A phenylalanine near the end of a β-strand marks this site on an NAD(P)H-dependent oxidoreductase from Lentilactobacillus. A 63-residue minibinder pairs its second strand with that strand and lays its helix against a neighboring target helix. All structures and binding effects described here are computed, not measured.

Target: MKTILIFDHPYTLAASHNQPHFRSYSAAVAQKVIDHLHQKNINVDIIDLHQDKFDPVMHAEDLNNWRTKRSLNSQVDHYFNQLLQADQIIFVFPIWWELMPAMTKGFIDKVLSVNYSAMNDRASGNTK

Starting binder: MLSKYGYLTESTFAVLDENGNVKEIRIIIYQSGEPPSEEEIEKDAEAIQKLVDETAKEVEARQ

Predicted structure:
């Protein structure tokens, strides 16, 4: 079984053990889940969006690449290839003003939504 | 059991693999509201771990 854990917090996953004021409670929960997967010998790949310096913005060039069936960039391609191999994906992030953080939203937009649409364009252009 | 400060949802995302076959991927979303205590951190982690263990059983049963 393959698991991907996608983590989004400005202090990164490293903050699971930091002193107060620099600690991320999301990171603390994520680390316990990672430790559990390791204890069960389950493969887990970690995508730390802040550590990776992921760019969440859909730029005009990204949209043009998508419309002309080109890849957005190598980082997005790498993430998508990881997702294709997974049996499950775990998102871990805080609530920011009752919304998800920008990097998580950008990941969904650029990695999941763009590639899903590209796969459907061949079939009919009107299917899910 | 999930703490009152945690939010946990699950869903399934379908994609086409390289062979054109439908592949379903389980998605687990955990969000932290207010900072929980250490006990609440453990409760929320255990809730996620239960879902992870359920997926592991489903994958094993397919083999």
């Amino acid at each position: 079984m393959k698991t991907i854990l996608i983590f989004d917090h400005p202090y990164t996953l490293a903050a699971s053990h930091n002193q107060p004021h620099f600690r991320s409670y999301s990171a603390a929960v994520a680390q316990k889940v990672i430790d559990h997967l390791h204890q069960k010998n389950i493969n887990v790949d970690i995508i730390d969006l802040h550590q990776d310096k992921f760019d969440p913005v859909m730029h005009a060039e990204d949209l043009n690449n998508w419309r002309t069936k080109r890849s957005l960039n190598s980082q997005v391609d790498h993430y998508f290839n990881q997702l294709l191999q997974a049996d499950q994906i775990i998102f871990v992030f805080p609530i920011w003003w009752e919304l998800m953080p920008a990097m998580t939203k950008g990941f969904i937009d650029k990695v999941l939504s763009v590639n899903y649409s590209a796969m459907n364009d061949r079939a009919s252009g009107n299917t899910k | 059991m999930l703490s009152k400060y945690g939010y946990l949802t699950e869903s399934t995302f379908a994609v086409l693999d390289e062979n054109g076959n439908v592949k379903e991927i389980r998605i687990i979303i955990y969000q932290s509201g207010e900072p929980p205590s250490e006990e609440e951190i453990e409760k929320d982690a255990e809730a996620i771990q239960k879902l992870v263990d359920e997926t592991a059983k489903e994958v094993e049963a397919r083999q």

Each trial makes substitutions in the current lead, the best binder so far, and is compared with it.

## Trial 1: positions 31 and 33

Gln31→Ala with Gly33→Asp is predicted to strengthen binding, and becomes the current lead. Ala31 still rests on the target's Phe93 and Ile95, a hydrophobic patch that may suit a methyl better than a polar amide. Asp33, like the glycine, only grazes Ile95. Elsewhere, binder Leu16 gains contact with target Arg122.

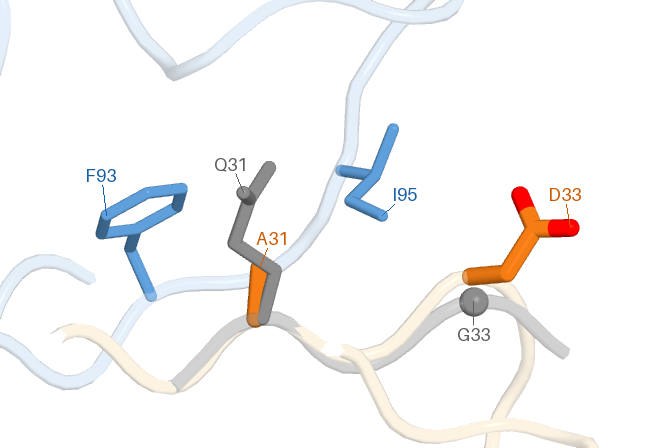
Gln31→Ala and Gly33→Asp by target Phe93 and Ile95, with old side chains gray, new ones orange and target residues blue. Each close-up shows one of several predicted models, with close polar atoms joined by dashes; the discussion ignores those that don't recur across predictions.

## Trial 2: positions 23, 44 and 48

With Lys23→Glu, Asp44→Leu and Ile48→Met, computed binding drops sharply, and no reliable pose emerges. Lys23 had hydrogen-bonded to the target backbone at Leu84 and Ala86, where a carboxylate could not donate to carbonyls. That is only one possible cause, since Ile48 had packed against target Val33 and Ile90, and Asp44 had brushed Val29.

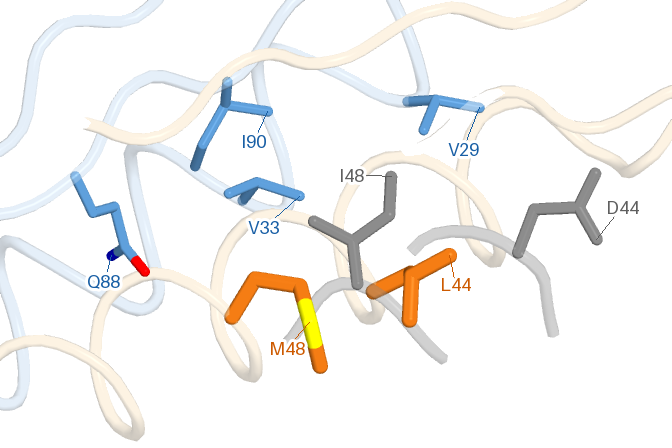
Ile48→Met and Asp44→Leu, laid onto the earlier pose, near target Val29, Val33 and Ile90.

## Trial 3: positions 38, 41 and 44

Glu38→Ile, Ile41→Ser and Asp44→Ala are disfavored by the calculation. Position 38 trades a salt bridge with target Arg23 for packing on Asn18 and Ala28, and the smaller Ser41 no longer reaches target Lys32. Ala44 settles against target Val29, apparently without compensating.

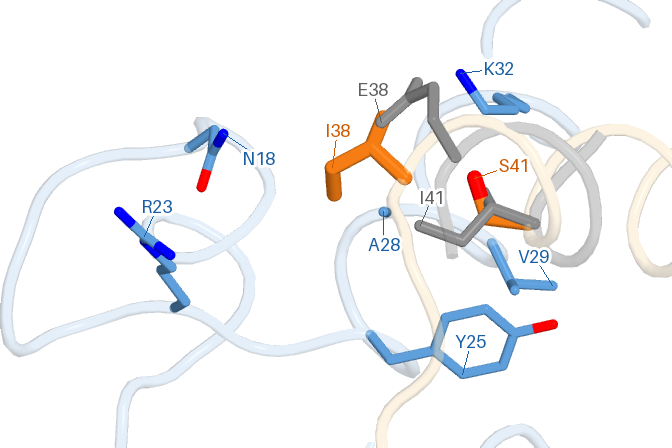
Ile41→Ser and Glu38→Ile near target Arg23, Tyr25, Ala28 and Lys32.

## Trial 4: positions 7 and 30

Tyr7→Phe with Tyr30→Phe scores far below the current lead. Phe7 still touches target Ile95, and Phe30 keeps both the packing on target Val29 and the backbone bonds to Phe91 and Phe93. Only hydroxyls are removed, and the contacts do not explain the loss.

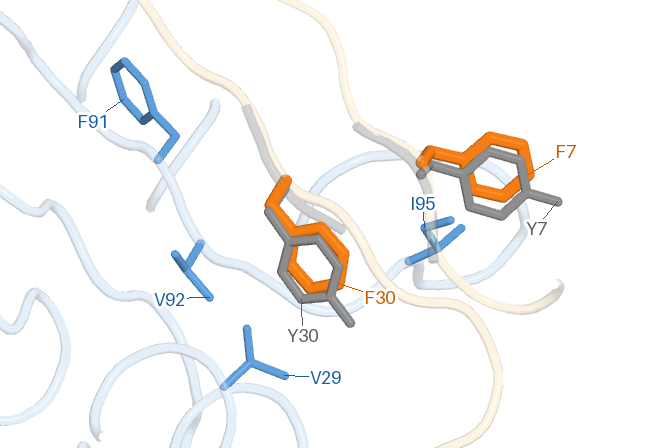
Tyr30→Phe and Tyr7→Phe by target Val29, Phe91, Val92 and Ile95.

## Trial 5: positions 26 and 49

The predicted effect of Arg26→Ile and Gln49→Leu is strongly negative. The pose shifts, and position 26 loses its backbone bonds to target Asp87 and Ile89, packing on Ile89 and Phe91 instead. Leu49 keeps contact with target Val33 and His36 but lacks the amide that bonded to the Lys32 backbone.

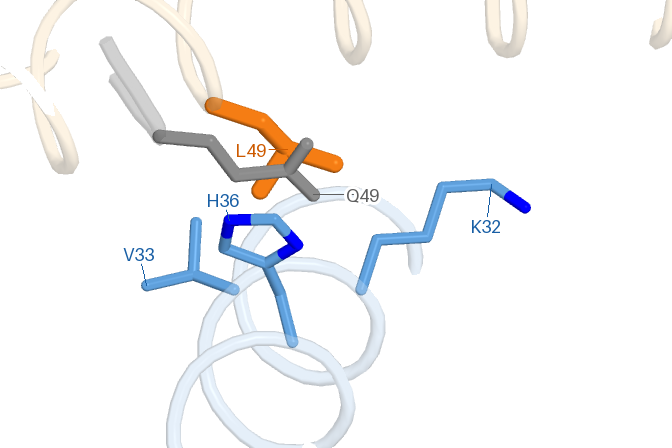
Gln49→Leu beside target Lys32, Val33 and His36.

## Trial 6: positions 26, 42 and 48

Arg26→Lys, Glu42→Gln and Ile48→Leu leave computed binding about level, so the current lead stays. Lys26 preserves the strand pairing, though not the packing on target Gln88. Gln42 replaces a salt bridge to target Lys32 with a hydrogen bond, and Leu48 still covers target Val33 and Ile90.

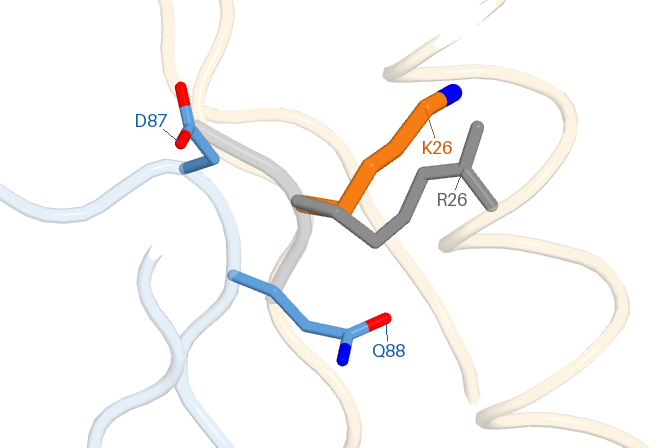
Arg26→Lys beside target Asp87 and Gln88.

## Trial 7: positions 30 and 44

Tyr30→Leu with Asp44→Ile is predicted to weaken binding greatly. Leu30 still meets target Val29 but loses the backbone bond to Phe91, while Ile44 remains marginal at Val29. The binder helix also gives up contacts with target Tyr25 and Lys32, suggesting that strand and helix both seat less well.

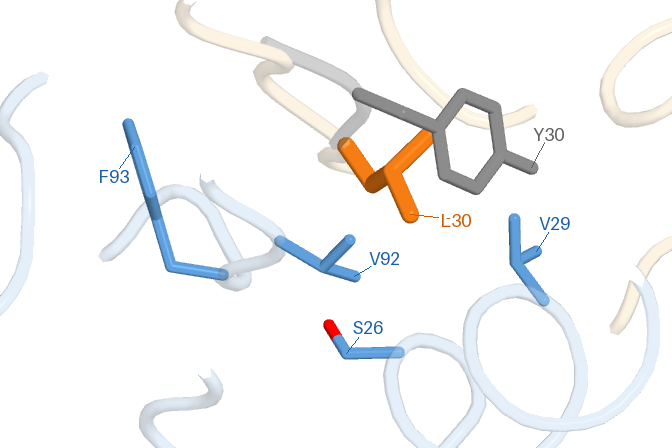
Tyr30→Leu near target Val29, Val92 and Phe93, with the old binder laid onto the new pose.

## Trial 8: positions 16 and 45

Computed binding goes down with Leu16→Tyr and Ala45→Asn. Tyr16 fails to keep the leucine's contact with target Arg122. Asn45 still meets target Lys32, but binder Gln49 loses its bond to that residue's backbone, perhaps because a larger side chain crowds the two helices.

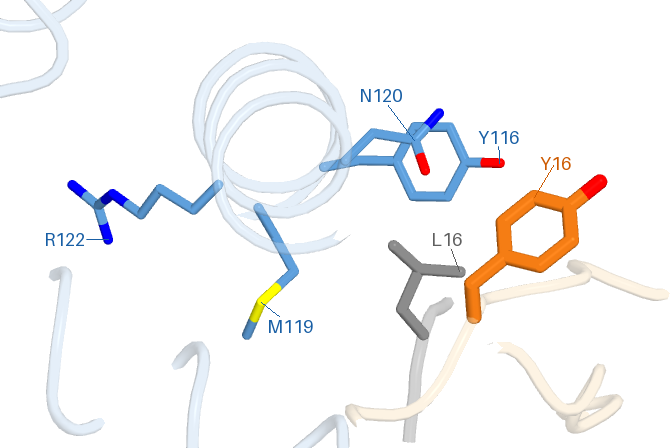
Leu16→Tyr near target Tyr116, Met119 and Arg122.

## Trial 9: positions 14, 35 and 37

Ala14→Pro, Pro35→Asn and Ser37→Pro are favored by the calculation and carried forward. Pro14 retains the backbone bond to target Asn115. Asn35 lets go of target Tyr25, but Pro37 now skims it, binder Ser32 packs against it and the Glu40 backbone bonds to it. Moving the proline may reshape the loop around this ring.

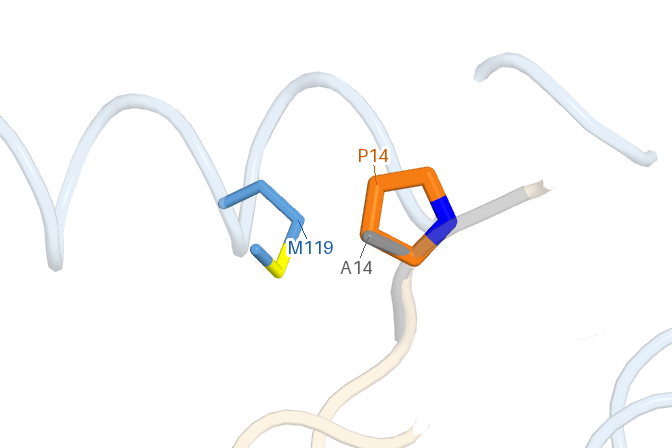
Ala14→Pro beside target Met119.

## Trial 10: positions 13, 30 and 45

Phe13→Gln, Tyr30→Gln and Ala45→Leu send computed binding far down. Gln13 abandons target Leu112 and Asn115. In a shifted pose, Gln30 leaves target Val29 and Val92 for Phe93 and Ile95, losing its strand pairing, while Leu45 stays on target Lys32. Polar amides probably replace these rings poorly.

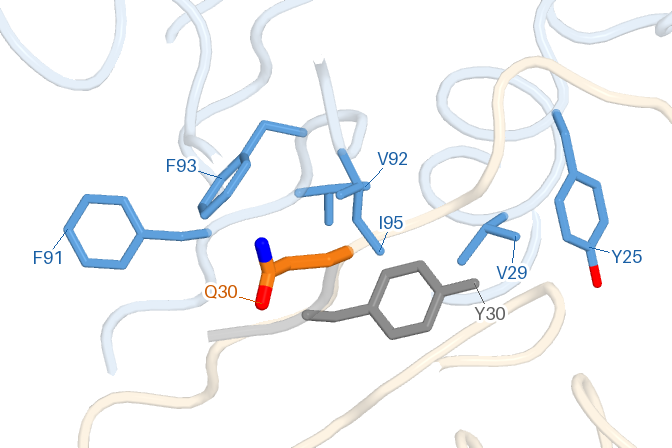
Tyr30→Gln among target Val29, Phe91, Val92, Phe93 and Ile95.

## Trial 11: positions 25, 26 and 45

Ile25→Gln, Arg26→Ile and Ala45→Gly score far below the current lead. The strand slips: position 25 moves from target Gln88 and Ile89 to Ile95, and Ile26 exchanges its backbone pairing for packing on target Tyr25, Ser26 and Val29. Gly45 loses target Lys32. Both variants carrying Ile26 shift, hinting that it disturbs the strand register.

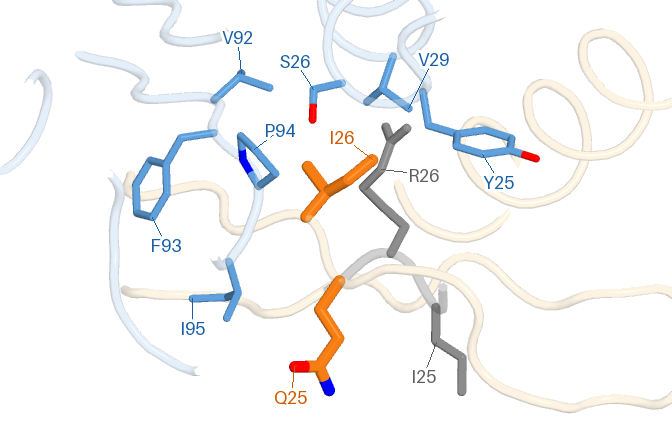
Arg26→Ile and Ile25→Gln near target Tyr25, Val29 and Ile95, with the old binder laid onto the new pose.

## Trial 12: positions 7, 14 and 24

Tyr7→Val, Pro14→Tyr and Glu24→Tyr make little predicted difference and are not kept. Val7 has looser contact with target Ile95, Tyr14 swaps the bond to target Asn115 for packing on Asn126, and position 24 stays marginal at target Asp87. Tolerating Val7 points tentatively to the Tyr30 hydroxyl as the costly loss in trial 4.

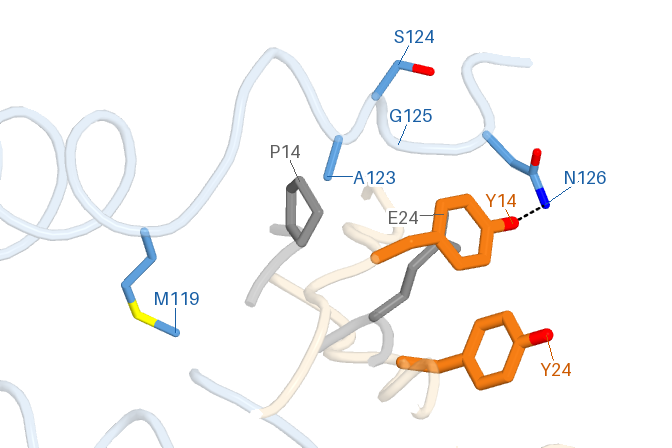
Pro14→Tyr and Glu24→Tyr, with target Met119, Ala123 and Asn126.

## Trial 13: positions 3 and 31

For Ser3→Ala with Ala31→Arg, the predicted effect is large and negative. Arg31 still lies on target Phe93 and Ile95, but brings bulk and charge to a nonpolar patch. Ala3 loses a faint touch on target Tyr25, and binder Ser32 and Glu40 also release that ring.

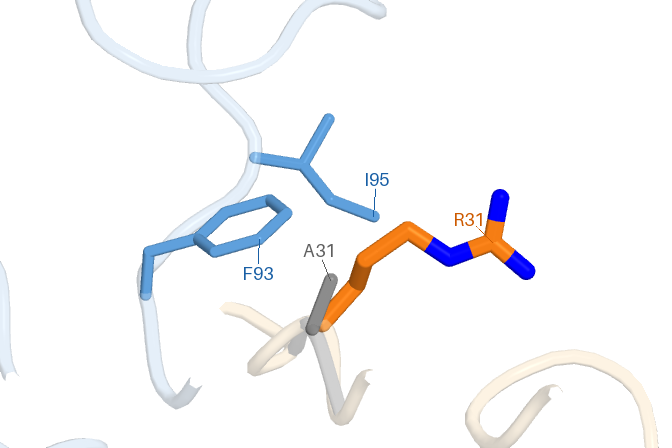
Ala31→Arg against target Phe93 and Ile95.

## Trial 14: positions 13 and 28

Computed binding goes up with Phe13→Leu and Ile28→His, giving a new current lead. His28 keeps the strand pairing and the packing on target Ile90, and adds a hydrogen bond to Gln88 as binder Thr55 loses its own. Leu13 sits more loosely on target Leu112 and Asn115, so the histidine is the likelier, though unproven, source of the gain.

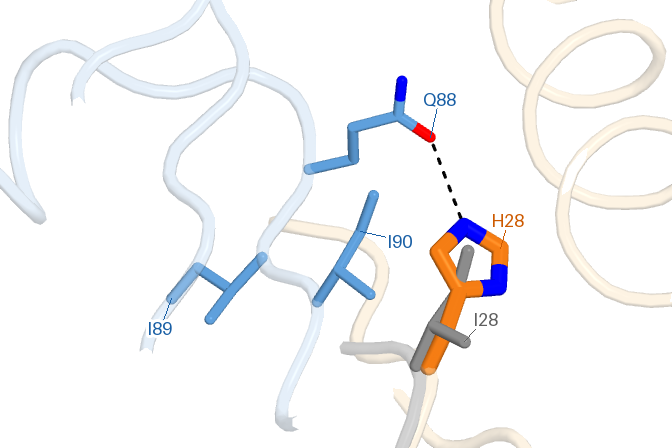
Ile28→His beside target Gln88, Ile89 and Ile90.

## Trial 15: positions 22 and 36

Val22→Pro with Pro36→Ala is strongly disfavored by the calculation. Pro22 loses a light contact with target Met119 and Arg122, and Ala36 hardly reaches target Tyr25. The pose shifts, possibly because proline distorts the strand or the loop loses its ring-against-ring packing.

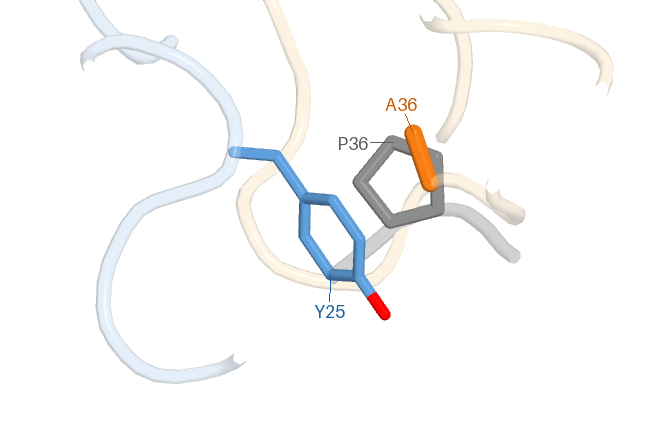
Pro36→Ala beside target Tyr25.

## Trial 16: positions 13, 45 and 49

Leu13→Asn, Ala45→Ser and Gln49→Met are predicted to weaken binding substantially. Asn13 bonds to target Tyr116, but nearby binder Pro14 and Val15 lose target Asn115 and Leu84. Ser45 stays on target Lys32, while Met49, like the earlier leucine, keeps its packing but forfeits the bond to the Lys32 backbone.

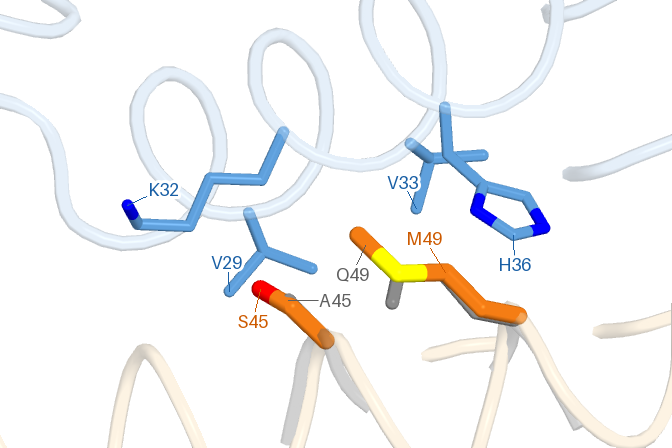
Gln49→Met and Ala45→Ser near target Lys32, Val33 and His36.

## Final design

The best design combines the substitutions of trials 1, 9 and 14. Its predicted binding is far above the start, with a confidently modelled interface.

Final binder: MLSKYGYLTESTLPVLDENGNVKEIRIHIYASDENPPEEEIEKDAEAIQKLVDETAKEVEARQ

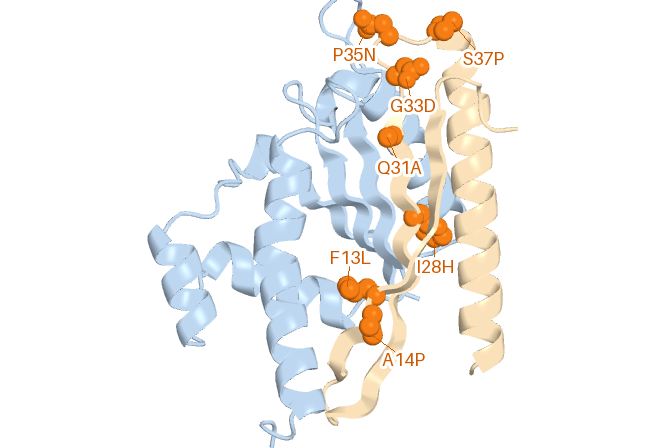
The final complex, with the target pale blue, the binder pale orange and side chains that differ from the start as orange spheres.

## What the target wants

Substitutions always came in groups, so preferences at single positions are inferences. The predictions favor an unbroken pairing of binder residues 26 to 32 with the target strand from Asp87 to Ile95. That strand does best with a long basic residue at 26, histidine at 28 facing target Gln88, tyrosine at 30 over target Val29, and alanine at 31 against target Phe93 and Ile95.

Around target Tyr25, the predictions favor prolines at binder positions 36 and 37 and isoleucine at 41. The binder helix pairs an aliphatic residue at 48 and a compact Ala45 with polar partners for the target: Glu38 for Arg23, Asp44 for Tyr25, glutamate or glutamine at 42 for Lys32, and Gln49 for the Lys32 backbone. On the other flank, binder Lys23 bonds to the target backbone and Leu16 covers target Met119 and Arg122.

The calculation disfavors variants that replace binder Tyr30 or Ala45, put isoleucine at 26 or arginine at 31, make 13 polar, or turn Asp44 or Gln49 nonpolar.